Mutating a minibinder against a MIP18 family-like protein

The starting design was an 82-residue helical minibinder, modelled against a MIP18 family-like domain-containing protein from Natrialbaceae.

Target sequence: MVLEIVVGDVLEQRLRDAVETYNRYREPMARATVLERSGRRFRVEFEGPFCTTCCRDDYVDDLRYELDEHGVSADAVTIEEVERVGLETYEATMTVAEPAVSE

Starting binder sequence: SEALFRRYRRIFLEYIAALRENPPRSPDAALAILDRVFGEHGVAPDPELRPLGFRVWLRNRHKPEATEAWATERVREYAAQQ

Computed backbone of the complex, before any changes:
Amino acid sequence: MVLEIVVGDVLEQRLRDAVETYNRYREPMARATVLERSGRRFRVEFEGPFCTTCCRDDYVDDLRYELDEHGVSADAVTIEEVERVGLETYEATMTVAEPAVSE
Amino acid sequence: SEALFRRYRRIFLEYIAALRENPPRSPDAALAILDRVFGEHGVAPDPELRPLGFRVWLRNRHKPEATEAWATERVREYAAQQ
Repeated sequence: MVLEIVVGDVLEQRLRDAVETYNRYREPMARATVLERSGRRFRVEFEGPFCTTCCRDDYVDDLRYELDEHGVSADAVTIEEVERVGLETYEATMTVAEPAVSE
Repeated sequence: SEALFRRYRRIFLEYIAALRENPPRSPDAALAILDRVFGEHGVAPDPELRPLGFRVWLRNRHKPEATEAWATERVREYAAQQ
């Protein structure tokens, strides 16, 4: 029972919470959907009219800040790739760095 | 238009100042401040600008030194599309 709580489960929950908040406050301009996750690496689809504006990179970057609001430091999140896959769709690959030893 | 840009830029700069003076504890509290600032300028809140208000609040929490310039550019882009 207790051992069912692992780091991956925490990240999964934080990611779900961040995406929910992201979507609540950016619809109808942008909607984020996690397509897949493997450990600390995840791929996110960003869909919406924002893709045809000069602000598109800011909408992708915003997920880092939402993660920070939900317990995953924005400085630990790296955007590895961003690819436009449709007229109103981008996909981004992101990685959460391993926690640094601060001692 | 230029007049629209200047009006909304002023509103958002005052909004940022208000966020810093009395930091809200939630996104809903931040947007209430935005609504108040719009009202002080005699302007009804624009539904399209409320998401920008949230994003400004979020960025001000994480990159406060860059938020005024960032918000000004977002407002400029919005005004150019109207």

The binder's third helix lay across a largely acidic, helical face of the target. Binder F54 rested against target Y25, R26 and E66, and binder L58 against target Y65, E66 and E69. Around them, binder R55, R59 and R61 formed salt bridges with target carboxylates, while binder H62 hydrogen-bonded to target D68 and E69. From the second helix, binder P27, D28 and L31 gathered around target Y25, and the fourth helix reached target C54, C55 and D58.

All structures and effects described here were computed, with each design judged at its predicted interface, and none was measured. Each mutant was built on the best design so far, called the reference, and compared with it.

P51A was predicted to be advantageous. The proline, in the binder's third helix, had only grazed target Y25 and E27, whereas the alanine lay against target M29. Nearby, binder P47 and E48 gained contacts with target P28 and M29, although binder W70 lost its hydrogen bond to target D58. Alanine suits a helix and is less constrained than proline, which may have let this stretch settle against the target's loop. The mutant became the reference.

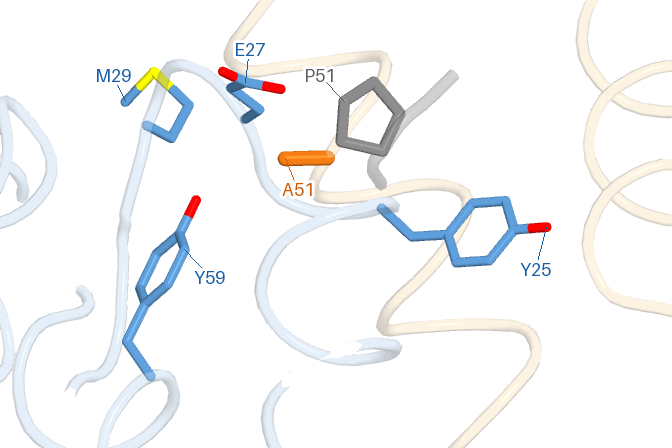
P51A beside target Y25, E27, M29 and Y59, with the old side chain in gray, the new one in orange and target residues in blue. Here and below, any dashes link polar atoms that lie close in one sampled model; a bond that most other predictions lack is treated as absent in the text.

R59G was expected to be a far weaker binder. In the reference, this third-helix arginine formed salt bridges with target D58, D61 and D62 and leaned against target Y65. With glycine, the complex could not be modelled with confidence. The mutation removed a positive charge from a cluster of acids and put a very flexible residue into a helix, and either could have contributed. R59 was kept.

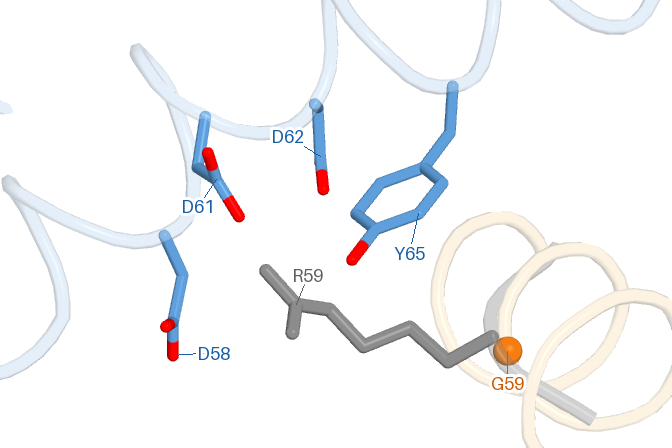
R59G with target D58, D61, D62 and Y65.

With F54Y, predicted affinity was higher. The tyrosine kept the phenylalanine's contacts with target Y25, R26 and E66, and added a hydrogen bond to E66. A ring lying beside a carboxylate can put a hydroxyl to good use, and this probably explains the gain, which came even though binder R55 and R59 lost their salt bridges to target D58 and D61, respectively. The reference now carried P51A+F54Y.

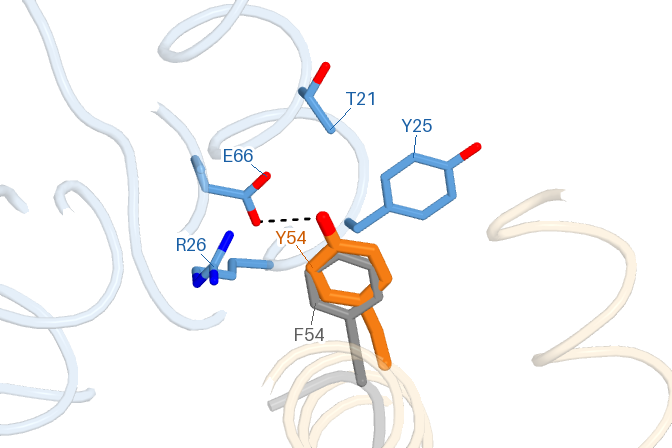
F54Y with target T21, Y25, R26 and E66.

R55A+R59S had a strongly negative predicted effect. Binder R55 had touched target Y59 and paired with target D62, though it also sat near the like charge of target R26. The alanine hardly reached R26 or D62. Serine at binder position 59 made no lasting contact, giving up the arginine's salt bridges to target D58 and D62 and its contact with Y65. Leaving these acids without their partners was the likely cost, but it could not be divided between the mutations. Neither was retained.

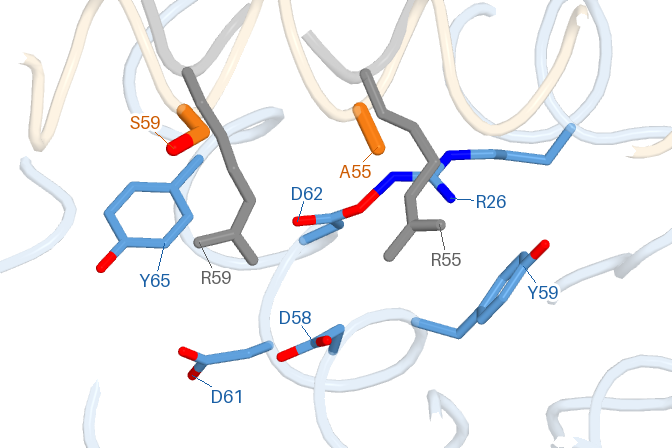
R55A+R59S with target R26, D58, Y59, D61, D62 and Y65.

R61N was predicted to bind much more weakly. The arginine, near the end of the binder's third helix, had lain along target E69 and formed a salt bridge with it. The shorter, neutral asparagine only brushed E69, and the binder shifted on the target. This suggested that the charge pair helped fix the helix in position, and the arginine stayed.

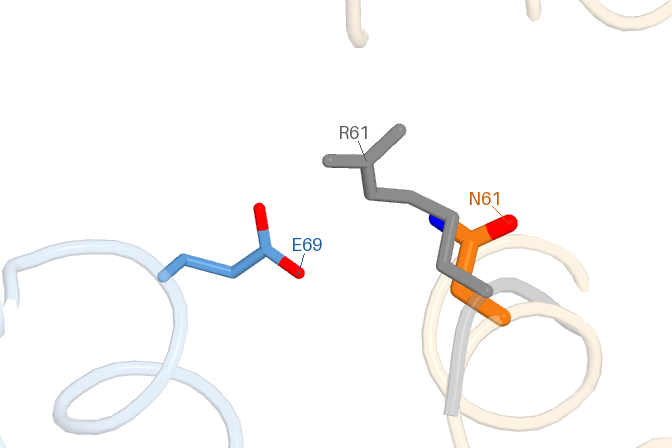
R61N with target E69.

L58R was predicted to be severely damaging. The leucine had nestled against target Y65, E66 and E69. The arginine still touched Y65 and E69 and formed new salt bridges with E66 and E69, but binder R61 lost its close packing with target E69, and binder K63 lost its hydrogen bond to target Y65. A long, charged side chain may have competed with R61 and fitted this spot less well than a compact hydrophobic one. Added salt bridges alone did not make a better design, and the mutation was dropped.

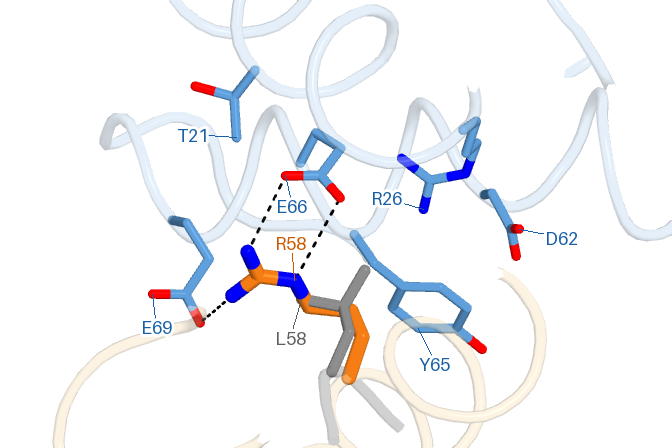
L58R with target T21, R26, D62, Y65, E66 and E69.

For Y54I+R55Y, predicted affinity was far lower. No reliable binding arrangement emerged, so there were no new contacts to inspect. Isoleucine could not supply the hydrogen bond from binder Y54 to target E66, nor tyrosine the salt bridge from binder R55 to target D62. Either change might have been responsible, and the reference was unchanged.

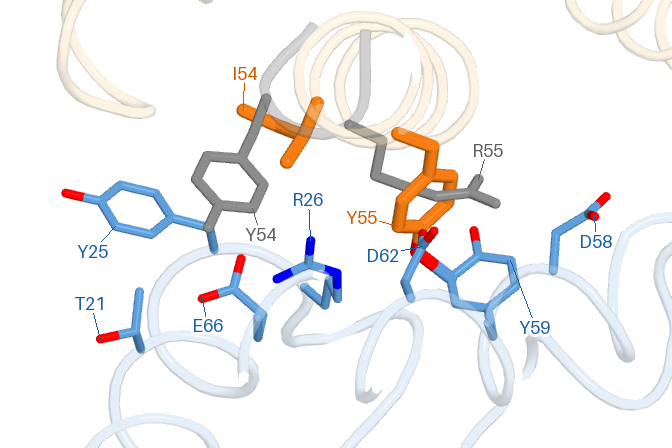
Y54I+R55Y with target T21, Y25, R26, D58, Y59, D62 and E66.

E48Q+R55Y was also expected to be a much weaker binder, and its placement on the target was likewise uncertain. In the reference, binder E48 touched target M29, while binder R55 lay by target Y59 and D62. The recurrence of R55Y suggested that a bulky ring fitted poorly there, but that mutation was never tested alone. This pair was discarded too.

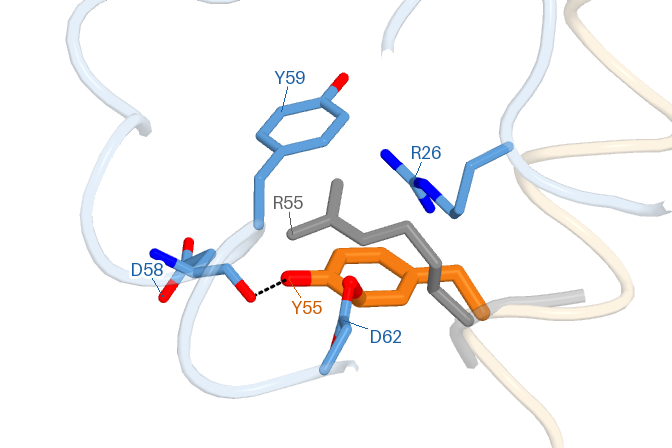
R55Y with target R26, D58, Y59 and D62.

The predicted effect of L58F was strongly negative. Phenylalanine kept the hydrophobic character of the binder's leucine, yet the model found no dependable way to seat the mutant. Its broad, rigid ring may have been too large for the space beside target Y65, E66 and E69. Together with L58R, this pointed to a position sensitive to size and shape, and leucine remained.

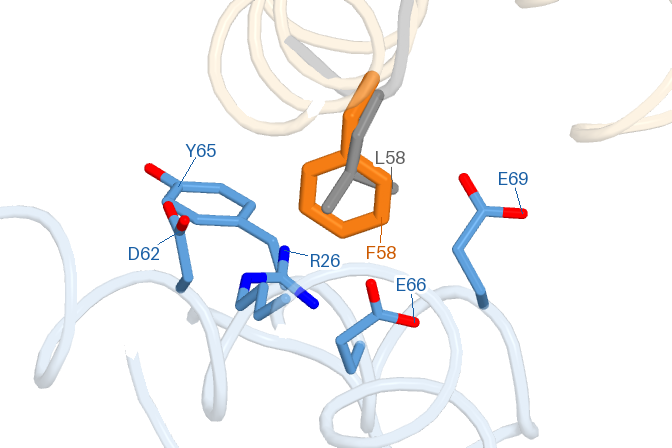
L58F with target R26, D62, Y65, E66 and E69.

Y54M was predicted to bind more weakly. Methionine still reached target Y25, but lost the tyrosine's contacts with target R26 and E66, including the hydrogen bond. Binder R55 regained a salt bridge to target D58, while binder R59 came away from target Y65. A flexible chain apparently covered this patch less well than the hydroxyl-bearing ring, which was kept.

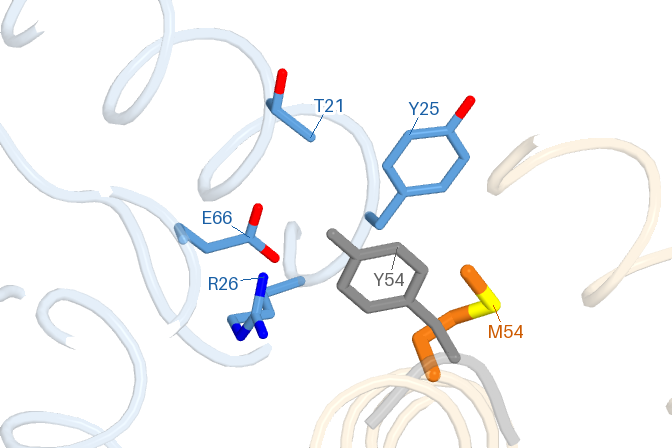
Y54M with target T21, Y25, R26 and E66.

Y54Q also gave a lower predicted affinity. Although glutamine can donate hydrogen bonds, it made none to target E66 and, like methionine, touched only target Y25. Polarity alone seemed insufficient without the reach and shape to use it. The reference stood.

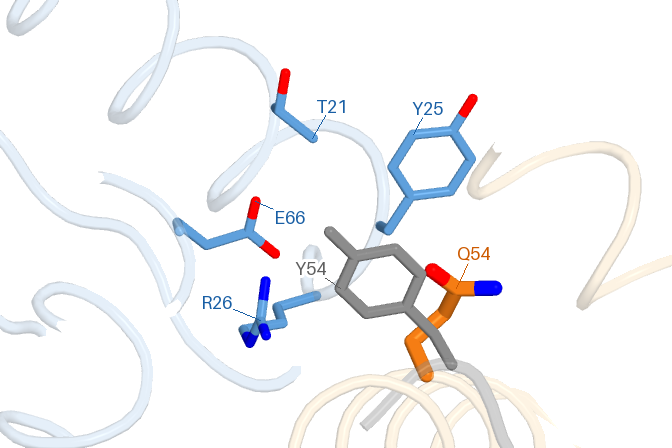
Y54Q with target T21, Y25, R26 and E66.

Y54P+R55L was predicted to be tolerated, with about the same binding as the reference. The proline touched only target Y25, and the leucine lay against target R26 in place of the arginine's contacts with target Y59 and D62. Binder L31, E48 and R59 also lost contacts. Replacing a positive charge near R26 with a nonpolar group may have offset some of this, but the contacts did not really explain the result. The pair was not adopted, though it showed that binder Y54 and R55 were not indispensable in the predictions.

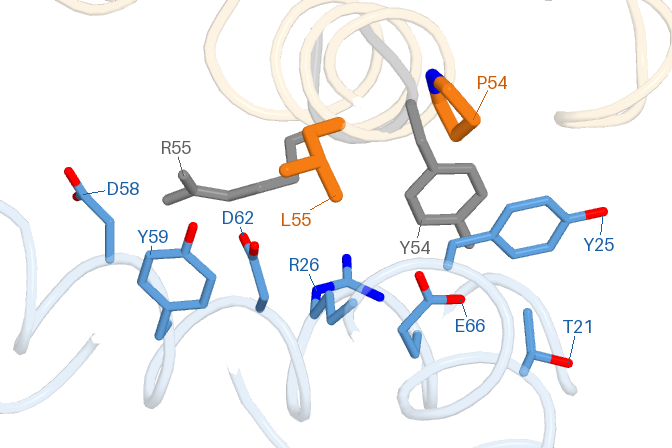
Y54P+R55L with target T21, Y25, R26, D58, Y59, D62 and E66.

Y54Q+W70Y was expected to be a weaker binder. The glutamine again contacted only target Y25. In the binder's fourth helix, the new tyrosine lay against target D58 and hydrogen-bonded to it, where the tryptophan had made only glancing contact. However, binder R59 lost its salt bridge to target D62, and binder K63 its hydrogen bond to target Y65. Y54Q had been unfavorable alone, and W70Y evidently did not rescue it. Neither was carried forward.

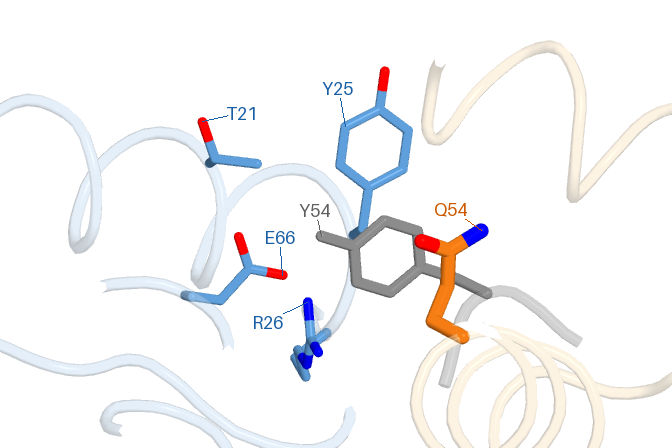
Y54Q with target T21, Y25, R26 and E66.

E65D+E77Q was predicted to bind more tightly. Both mutations lay in the binder's fourth helix, and position 65 had no steady contact with the target before or after. At position 77, the glutamate had only skimmed target C54 and C55, whereas the glutamine settled against C54. Elsewhere, binder P47, E48 and A51 gained contacts with target M29, T53 and Y59, respectively, while binder R55 left target Y59 and binder L58 left target E66. Removing a negative charge near an acidic surface plausibly helped, but neither mutation was isolated. Both joined P51A+F54Y in the reference.

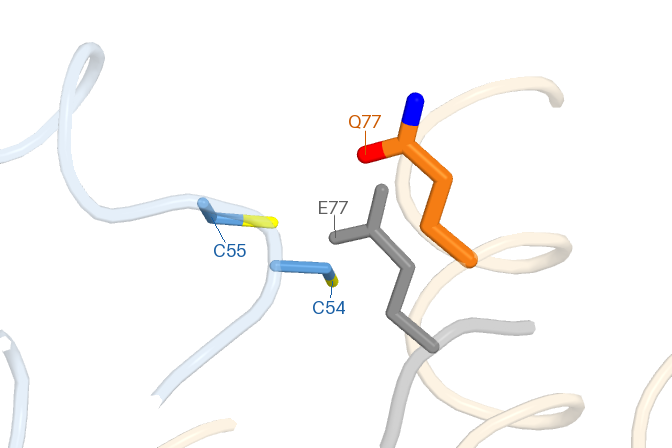
E77Q with target C54 and C55.

V75I had a negative predicted effect. Neither side chain at this fourth-helix position made sustained contact with the target. Binder H62 lost its hydrogen bond to target D68, while binder R55 and R74 gained contacts with target Y59 and C55, respectively. The extra bulk may have nudged the binder's helices, though the contacts offered no direct explanation. Valine was retained.

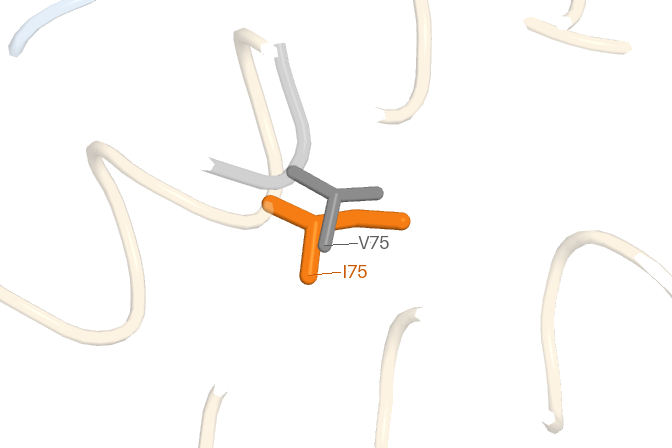
V75I, with no target residue near enough to be drawn.

With E48A+R55K, predicted affinity was lower. The alanine touched target M29, where the glutamate had touched target T53. The lysine stayed against target D62 but lost the arginine's salt bridge to it and its contact with target D58. Keeping the charge thus did not preserve the interaction, perhaps because lysine lacks arginine's broad guanidinium group. E48A could also have contributed, and both were set aside.

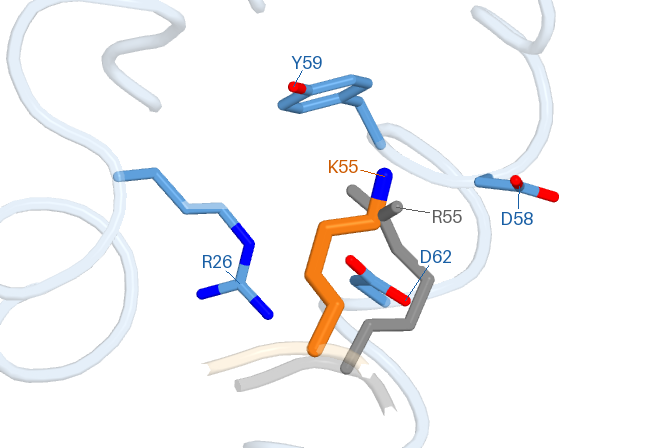
R55K with target R26, D58, Y59 and D62.

R6E+V75I was predicted to be damaging. Binder position 6, in the first helix, made no steady contact with the target as either residue, and the same held for position 75. Binder R55 exchanged its packing against target D58 for a salt bridge, which hardly accounted for the decline. V75I had already been unfavorable alone, so the role of R6E remained unclear. The reference was kept.

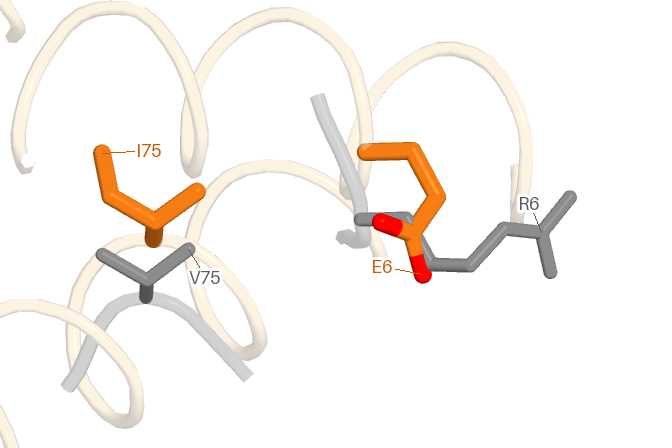
R6E+V75I, with no target residue within drawing range.

The best design overall carried P51A+F54Y+E65D+E77Q. It was predicted to bind far more tightly than the starting design, and its interface was modelled with confidence.

Final binder sequence: SEALFRRYRRIFLEYIAALRENPPRSPDAALAILDRVFGEHGVAPDPELRALGYRVWLRNRHKPDATEAWATERVRQYAAQQ

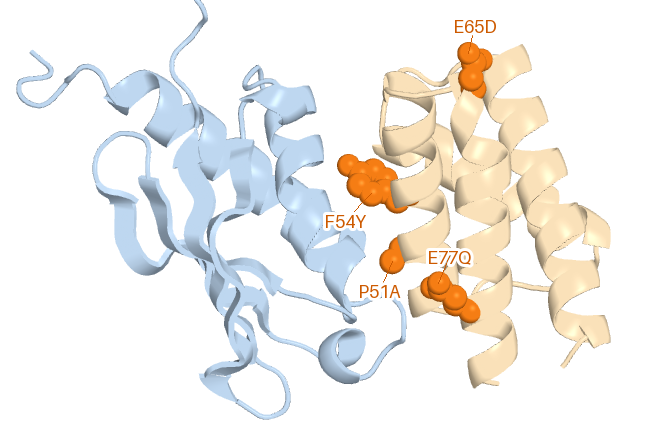
The final complex, with the target in pale blue, the binder in pale orange and the side chains that differ from the start as orange spheres.

Taken together, the predictions favored a binder that met the target's acidic face with well-placed arginines and fitted closely between the charges. Binder R59, paired with target D61 and D62 in the final model, and binder R61, paired with target E69, had the clearest support. Binder R55 and R74 added salt bridges to target D62 and D58, respectively, although R55 could give way to leucine alongside Y54P. Binder position 54 did best with tyrosine, covering target Y25 and R26 and hydrogen-bonding to E66, while position 58 favored leucine beside target E69. Binder P27, D28 and L31 around target Y25, and binder H62 at target Y65 and D68, were part of the interface but were never varied.

At the edges, the predictions preferred alanine to proline at binder position 51 and, together with E65D, a neutral glutamine at position 77 against target C54. They argued against replacing binder R59 or R61 with small neutral residues, putting arginine or phenylalanine at position 58, or using methionine or glutamine at position 54. Tyrosine at position 55 was suspect as well, and even a modest enlargement away from the interface, as in V75I, carried a predicted cost.